# Tuning an antibody against a MarR family regulator

The target is a MarR family transcriptional regulator from Bacillales: MNKDKLLKKLQNASRGNFFSMEIAKATEDDEHKIEELVKELEREGKIKLRECVQREYSVYLYGIIKYASE

The starting binder is an antibody Fv: VH: EVQLVQSGAEVKKPGESLKISCKGSGYTLTNSVIGWVRQMPGKGLEWMGDINMKDLKTTYSEKFKVQVTISADKSISTAYLQWSSLKASDTAMYYCARGYASLRPSQSRLFSYWGQGTLVTVSS VL: DIVMTQTPLSLSVTPGQPASISCRSSQSLVDSDDDSALHWYLQKPGQSPQLLIYKADDRESGVPDRFSGSGSGTDFTLKISRVEAEDVGVYYCSQTLETPVTFGQGTKVEIK

Structure prediction before any mutation:
Amino acid sequence: MNKDKLLKKLQNASRGNFFSMEIAKATEDDEHKIEELVKELEREGKIKLRECVQREYSVYLYGIIKYASE
Amino acid sequence: EVQLVQSGAEVKKPGESLKISCKGSGYTLTNSVIGWVRQMPGKGLEWMGDINMKDLKTTYSEKFKVQVTISADKSISTAYLQWSSLKASDTAMYYCARGYASLRPSQSRLFSYWGQGTLVTVSS
Amino acid sequence: DIVMTQTPLSLSVTPGQPASISCRSSQSLVDSDDDSALHWYLQKPGQSPQLLIYKADDRESGVPDRFSGSGSGTDFTLKISRVEAEDVGVYYCSQTLETPVTFGQGTKVEIK
Repeated sequence: MNKDKLLKKLQNASRGNFFSMEIAKATEDDEHKIEELVKELEREGKIKLRECVQREYSVYLYGIIKYASE
Repeated sequence: EVQLVQSGAEVKKPGESLKISCKGSGYTLTNSVIGWVRQMPGKGLEWMGDINMKDLKTTYSEKFKVQVTISADKSISTAYLQWSSLKASDTAMYYCARGYASLRPSQSRLFSYWGQGTLVTVSS
Repeated sequence: DIVMTQTPLSLSVTPGQPASISCRSSQSLVDSDDDSALHWYLQKPGQSPQLLIYKADDRESGVPDRFSGSGSGTDFTLKISRVEAEDVGVYYCSQTLETPVTFGQGTKVEIK
């Protein structure tokens, strides 16, 4: 998973700027990669992360898309 | 530190049986798909089939479906590839490889870890 | 079966120069998550294959950033921005959209 691809997925899943989705893990490293990427997107002001939950085969993400300064 | 350790090289005659193994460590067993990939001398990679380590369900390439049997023993984290009657054309390197079992089938056969290979030589 | 076609089949590169490998599939590799079920492996001389790039453009952990993947649908590219001696080997693309899993023929990369 890369940052731009992840942001696009969150935007496509959003309703009323809120997103709620599970990202399937493709490799063992995706657990940490996905967490790092969402934190980076939040640091850049692209999202506001509300939940990030590790599950057996996925990472659950819930939050808000920030569209300011496009 | 995911590791896949395969059984040693084999020299066999046509008509003999063979069972080679792939023992895994450093990962959660039940979230793995273990695939077998053949590489004939000087040739590319061919997927033979795989086994889901949670439910032991197998999927075969039609080319190999009647030629080999894929199985596993979950208690020792080991997958197997076996022939009931080897042919000279079975001479090849055989790799096992681990995919992360995914909610998406298109991602389960993405092999992020590979064994060292088992060279099987079948000659008269 | 989905046929994977790589070009070129052989590539001789001066150290420090870029390399580009093409992979084309006989049908679209876009899955239900809008991800490309296309992956790149490197098999160095005498070694097992190792995963480099997955889902067309995602770099596996530990893979140097000089490796990049691109493309979607049926046309995919692996690029090495500056080839190093340790990059020699055979590169394979693979699709996992459907069984049987299929690989390209391989592209042998050598240093000249």

Binder residues are marked HC (heavy chain) or LC (light chain), and unmarked residues belong to the target. Numbering runs sequentially along each chain and follows no antibody scheme.

The site spans three stretches of the target. The N-terminal one presents M1, N2, K5 and K9 to aspartate-rich loops of the light chain. The middle one, K25 to K33, carries a run of acidic residues and meets both chains, including HC Y100 and LC Y54. The third, around E56 and Y57, faces the heavy chain.

Each design is made from the best sequence so far, called the parent sequence. All structures and outcomes here are computed, and none is measured by experiment.

## CDR-L2 and CDR-H3

The first design is LC A37Q/R59D, a change predicted to help binding. Position 37 has no stable contact with the target as either residue, and position 59 keeps its backbone hydrogen bond to K33. Removing a positive charge near that lysine may be useful, but the contacts do not explain the gain. Both substitutions enter the parent sequence.

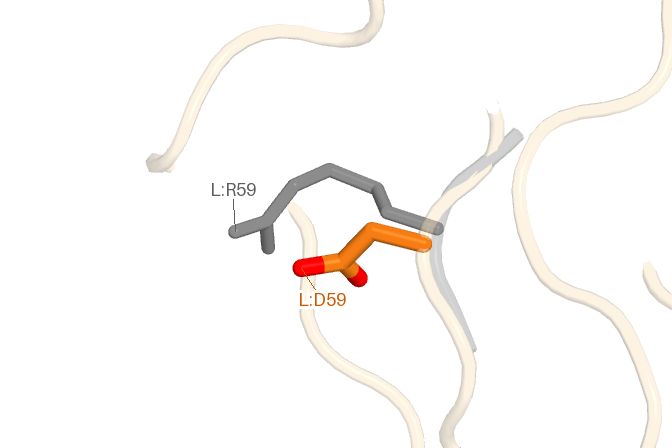
LC R59D, with the old side chain in gray and the new one in orange; target residues, blue in the close-ups, are too distant to appear here. These views use one predicted model apiece and draw its polar contacts as dashes; some don't hold up in repeat predictions, and the text doesn't count them.

The binder bearing HC Y100D/LC D57L is modelled to engage the target far less tightly than the parent sequence does. The ring of HC Y100 lies along K25 through E28, with hydrogen bonds to E31 and the backbone of E56, while LC D57 bonds to N2 and pairs with K5. The variant cannot be placed reliably on the target. Plausibly, aspartate is repelled by the acidic stretch and leucine leaves polar groups without partners. Neither is kept.

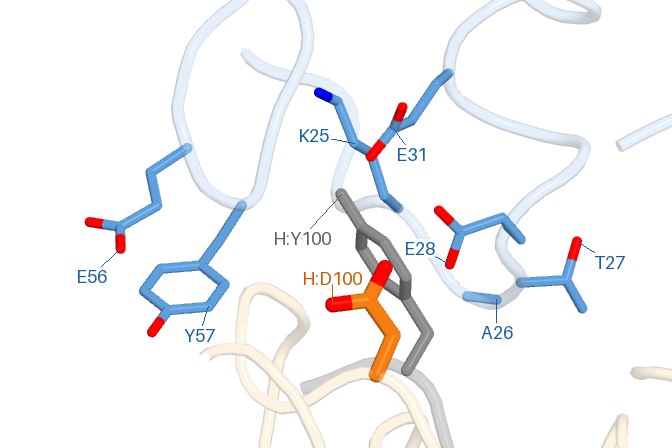
HC Y100D, laid onto the parent's pose, beside target K25 to E28, E31, E56 and Y57.

## CDR-L1 and the heavy-chain loops

HC T30N/LC D35K, compared with the parent sequence, is predicted to reduce affinity sharply. HC T30 only grazes Y57, whereas LC D35 forms a salt bridge with K9. A lysine there would set one positive charge against another, which makes it the likelier cause, though the variant yields no dependable complex to inspect. The parent sequence stands.

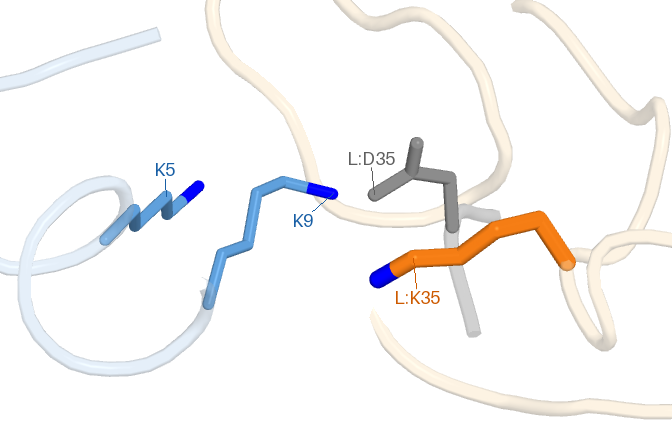
LC D35K with target K5 and K9.

After HC L110N/LC D33Q, the binder is predicted to hold the target more loosely. HC L110 rests against A26, and asparagine exchanges that nonpolar contact for a hydrogen bond to the alanine's backbone. LC position 33 reaches K9 through its own backbone, so glutamine preserves the bond. The lost packing or the lost negative charge near K9 could be responsible, and the pair is dropped.

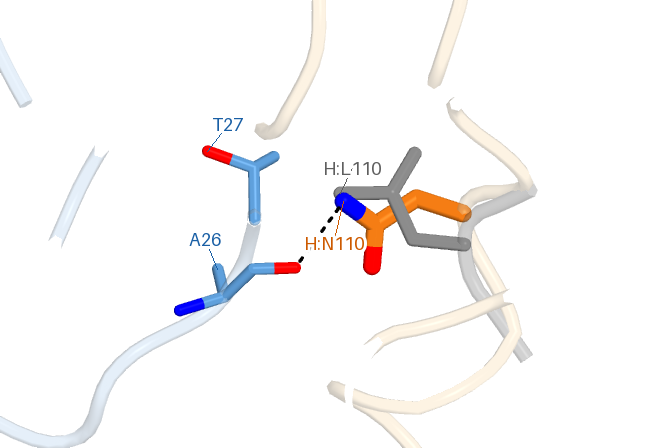
HC L110N next to target A26 and T27.

The combined change of HC N31M/K54A/R98L and LC D57L is expected to hurt binding badly. HC N31 only skims E56 and Y57, but the others hold salt bridges: HC K54 with E56, HC R98 with E28, and LC D57 with K5. Their nonpolar replacements cannot pair with charges, and no trustworthy bound arrangement emerges. The loss cannot be assigned to any one substitution, and all are discarded.

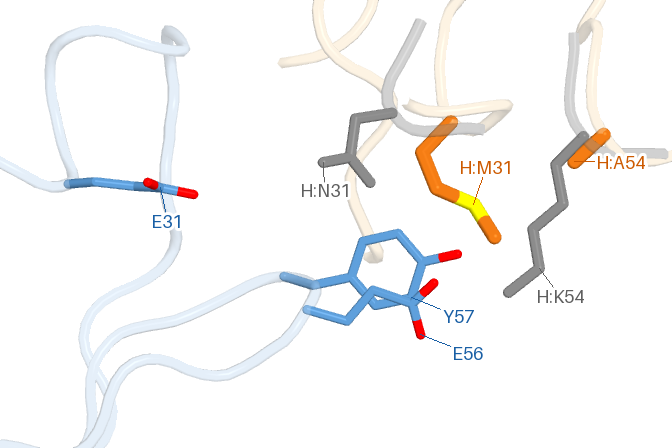
HC N31M/K54A near target E31, E56 and Y57.

With LC D35Q alone, the binder is predicted to hold the target much less tightly than the parent sequence does. Glutamine can form hydrogen bonds, but it lacks the charge for a salt bridge with K9, and the binder's placement becomes uncertain. Since nothing else changes, this suggests that the negative charge matters here and polarity alone is not enough. LC D35 stays.

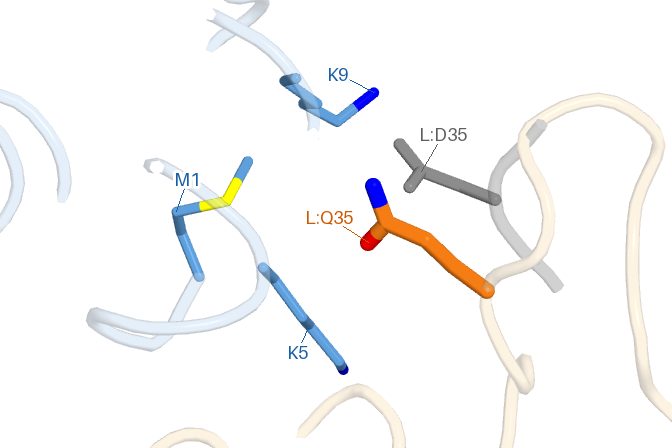
LC D35Q with target M1, K5 and K9.

## Around E28, D29 and the N-terminus

HC R98K/LC E60R is predicted to enhance affinity relative to the parent sequence. LC E60 sits close to the like charge of D29, and arginine removes that mismatch while making only light contact. HC K98 keeps the salt bridge to E28, which also gains a hydrogen bond from HC S112 and packing from HC Y113. Both charge relief and a closer fit around E28 may contribute. The pair is carried forward.

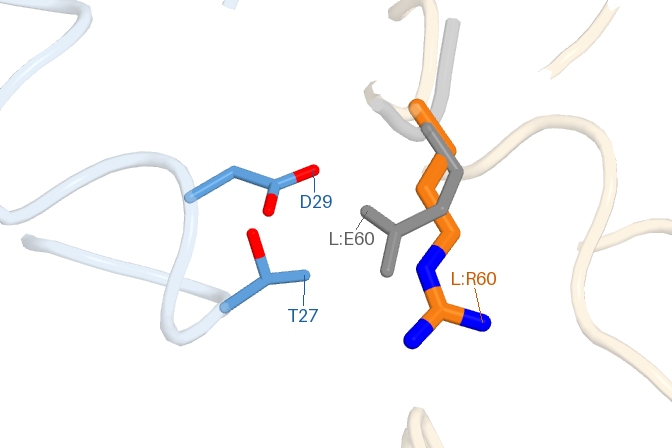
LC E60R beside target T27 and D29.

After HC K98R/S102W and LC D58I/S61H, the binder is expected to bind far more loosely. In the parent sequence, LC D58 hydrogen-bonds to M1 and N2 and forms a salt bridge with K5, none of which an isoleucine side chain can do. The serines, HC S102 at K25 and LC S61 at D29, give way to rings that may crowd their neighbours. Without a reliable model of the complex, these explanations cannot be separated. The design is set aside.

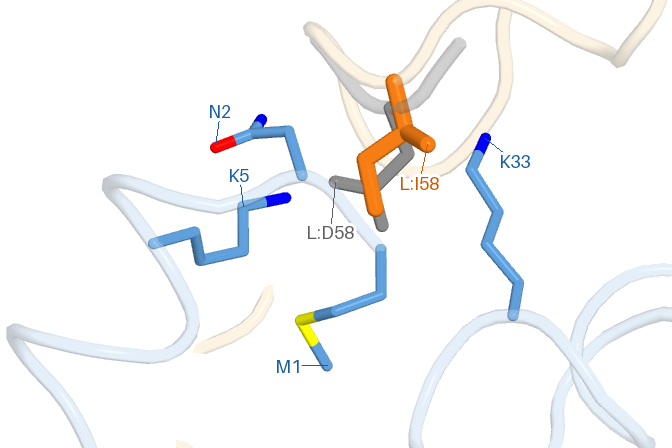
LC D58I, laid onto the parent's pose, among target M1, N2, K5 and K33.

Combining HC L103I/L110V with LC D57N/D59L is computed to help binding. HC I103 still leans on Y57, and the smaller HC V110 keeps T27 while releasing A26. LC N57 replaces the salt bridge to K5 with a hydrogen bond and still bonds to N2, and LC L59 just brushes D29 and K33. Nearby, LC Y54 gains packing against D30 and HC Y100 loses it against A26. No contact clearly accounts for the gain, but LC position 57 appears to manage without a charge. All four substitutions join the parent sequence.

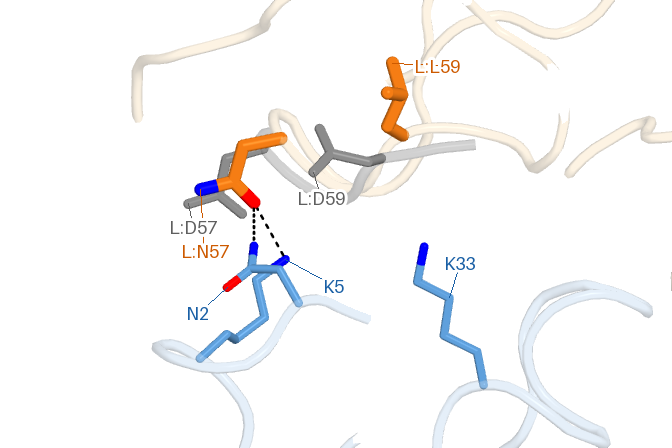
LC D57N/D59L with target N2, K5 and K33.

The binder bearing HC Y100R/LC D58P is expected to engage the target far less tightly than the parent sequence does. Arginine gains a salt bridge to E31, but it gives up most of the tyrosine's packing and brings a positive charge close to K25. Proline retains only contact with M1, and its neighbours LC Y54, LC K55 and LC N57 lose hydrogen bonds to the N-terminal stretch. New salt bridges, including one from LC D35 to K5, apparently cannot compensate. Neither substitution is retained.

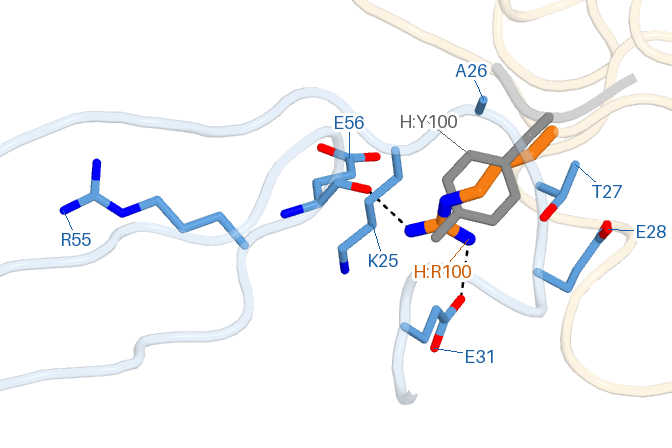
HC Y100R with target K25 to E28, E31, R55 and E56.

LC D58S/L59R, compared with the parent sequence, is predicted to reduce affinity greatly. Serine keeps a hydrogen bond to the M1 backbone but loses N2 and K5, and the same neighbouring hydrogen bonds disappear. LC R59 restores the starting residue and its backbone bond to K33. The contact losses point mainly to position 58, where a hydroxyl seems a poor stand-in for a carboxylate, although the arginine may add to the cost. The parent sequence is unchanged.

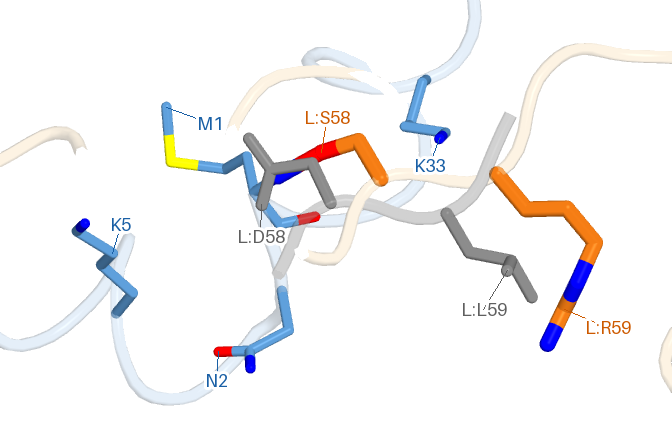
LC D58S/L59R facing target M1, N2, K5 and K33.

## CDR-H2 and CDR-H3

After HC K57G, the binder is expected to bind about as before. This CDR-H2 position makes no lasting contact with the target, with or without its side chain. HC Y100 loses its hydrogen bond to the E56 backbone, which suggests that bond contributes little. The parent sequence keeps its lysine.

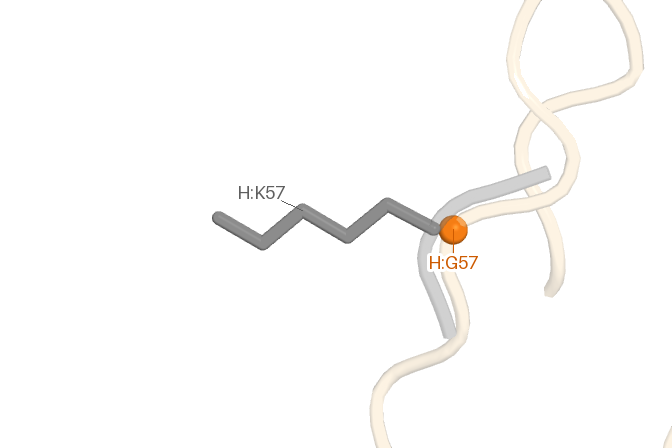
HC K57G, with no target residue near enough to draw.

The change of HC Y100W together with LC D33Q/D58V/R60K is predicted to hurt binding severely. Tryptophan covers the same target residues as tyrosine but loses the hydrogen bonds to E31 and E56. LC Q33 keeps the backbone bond to K9, and LC K60 pairs with D29 as the parent's arginine now does. LC V58 touches M1 and K33 but forfeits the aspartate's polar contacts, and the neighbouring bonds again give way. HC position 100 and LC position 58 are thus the main suspects, and the design is dropped.

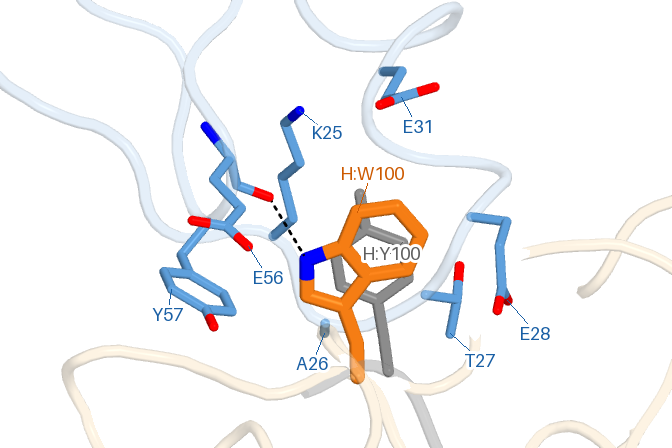
HC Y100W against target K25 to E28, E31, E56 and Y57.

Carrying HC Y100Q/LC N57E, the binder is modelled to engage the target much less tightly than the parent sequence does. Glutamine contacts only E28, where the flat tyrosine ring spans a broad patch. LC E57 forms a salt bridge with K5 but lets go of N2, and LC Y54, LC K55 and LC D58 lose hydrogen bonds nearby. Glutamate may be too long for a place that accepts aspartate and asparagine. Either substitution could drive the loss, and neither is kept.

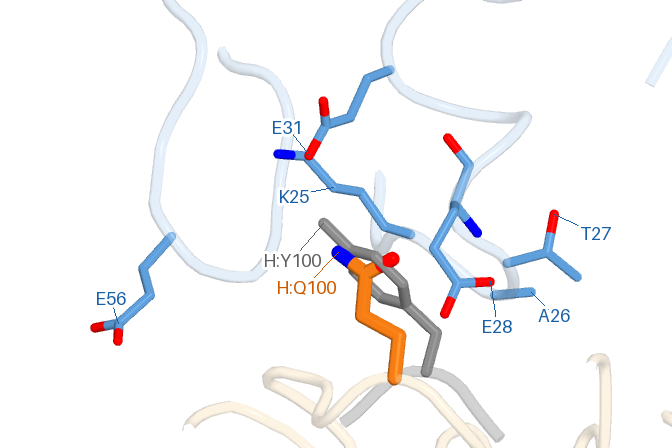
HC Y100Q near target K25 to E28, E31 and E56.

HC G99I, compared with the parent sequence, is predicted to enhance affinity. Neither residue makes a persistent target contact, so the effect appears indirect. Next door, HC Y100 regains packing on A26 and loses its bond to the E56 backbone, while HC Q107 leaves A26. Replacing flexible glycine with a branched side chain may steady CDR-H3, though the contacts alone cannot show that. The substitution enters the parent sequence.

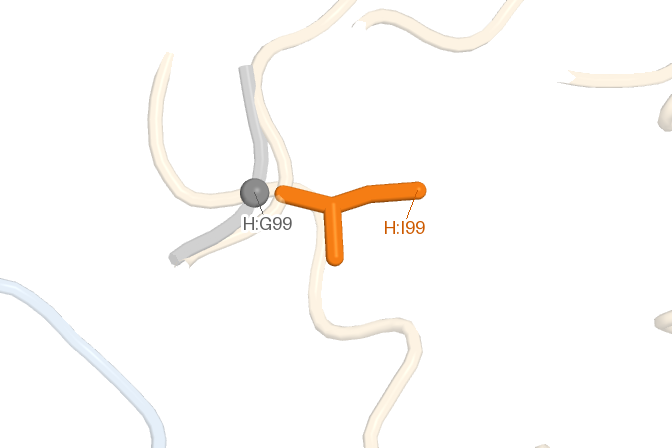
HC G99I, with no target residue within drawing range.

After HC Y100L/LC D35L, the binder is predicted to bind much more loosely. HC L100 still covers K25 to T27 but no longer reaches E28 or E31. LC L35 loses the salt bridge to K9, and the LC D33 backbone bond to that lysine goes too. LC D34 picks up K5, while LC D58 ends up near the like charge of D30. Leucine seems unable to supply the polar contacts at either position, and the parent sequence stands.

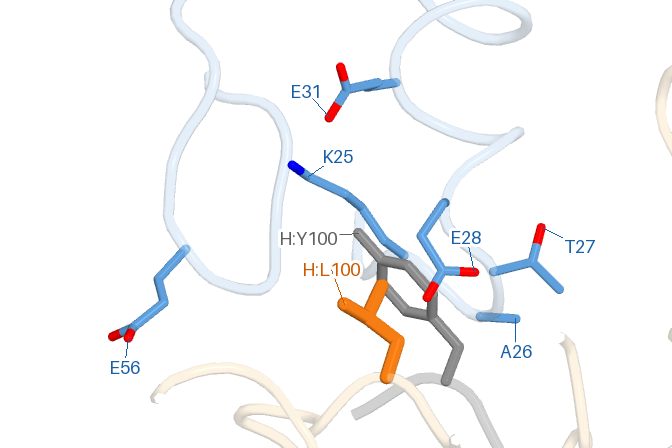
HC Y100L alongside target K25 to E28, E31 and E56.

## CDR-L2 and the adjoining framework

The LC N57G change is expected to hurt binding. Asparagine hydrogen-bonds to N2 and K5, whereas glycine scarcely reaches N2. LC Y54 also loses its bond to M1, and LC D58 loses one to N2. The side chain at position 57 therefore seems to support its neighbours as well as making contacts of its own. Asparagine is retained.

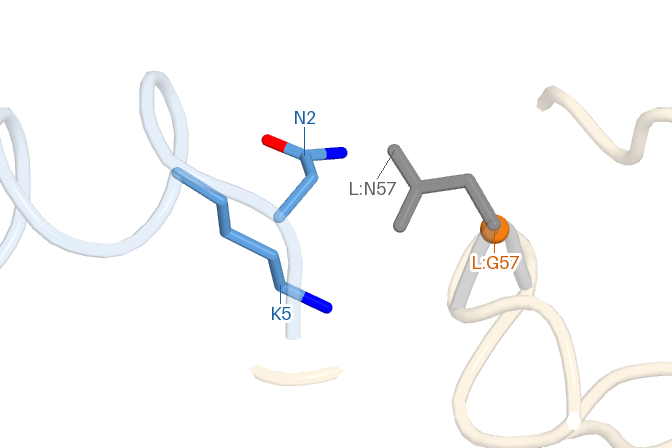
LC N57G with target N2 and K5.

The binder bearing HC Y113Q/LC Y54R is predicted to engage the target far less tightly than the parent sequence does. Although a framework residue, LC Y54 links two stretches of the target, bonding to the M1 backbone, T27 and D30 while lying against A26, T27 and D30. HC Y113 rests on E28. With both rings replaced by flexible polar side chains, no convincing complex emerges, and the share due to each is unknown. Both tyrosines stay.

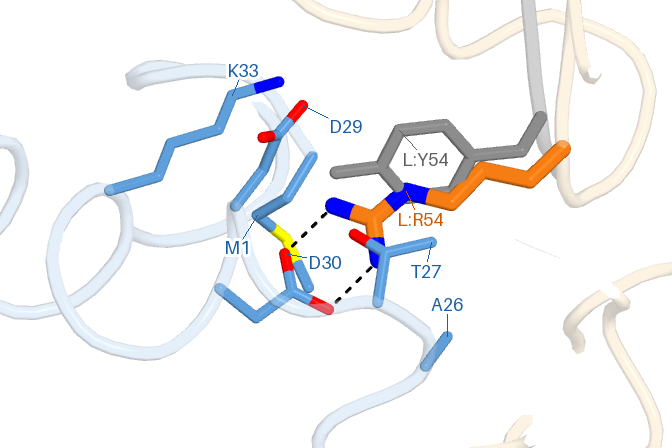
LC Y54R among target M1, A26, T27, D29, D30 and K33.

## The whole interface

The best design overall is: VH: EVQLVQSGAEVKKPGESLKISCKGSGYTLTNSVIGWVRQMPGKGLEWMGDINMKDLKTTYSEKFKVQVTISADKSISTAYLQWSSLKASDTAMYYCAKIYASIRPSQSRVFSYWGQGTLVTVSS VL: DIVMTQTPLSLSVTPGQPASISCRSSQSLVDSDDDSQLHWYLQKPGQSPQLLIYKANDLRSGVPDRFSGSGSGTDFTLKISRVEAEDVGVYYCSQTLETPVTFGQGTKVEIK

It differs from the start by HC R98K/G99I/L103I/L110V and LC A37Q/D57N/R59L/E60R. Its predicted binding is far better than that of the starting binder, and its interface is modelled with confidence.

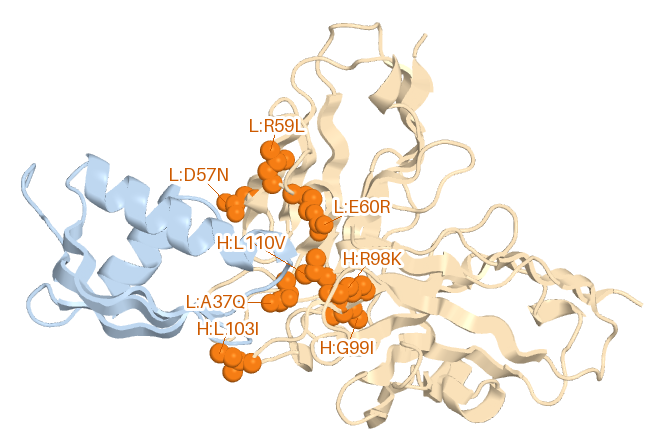
The final complex, with the target in pale blue, the binder in pale orange and the side chains that differ from the start as orange spheres.

At the target's N-terminal stretch, the predictions favor short acidic or polar side chains: aspartate at LC 35 for K9, aspartate at LC 58 for M1, N2 and K5, and asparagine or aspartate at LC 57. Single substitutions support the roles of LC 35 and LC 57. The case for LC 58 rests on combined changes, all of which fare much worse.

Along the middle stretch, they favor tyrosines at HC 100 and LC 54, which offer broad packing and hydrogen bonds together, although neither is varied alone. Positive residues at HC 98 and LC 60 complement E28 and D29. Branched nonpolar residues suit HC 103 against Y57 and HC 110 against T27, and isoleucine is preferred to glycine at HC 99 without any steady contact of its own.

The predictions argue against placing like charges face to face, removing the aspartates at LC 35 and LC 58, or giving up a tyrosine's packing and hydrogen bonds for a new salt bridge.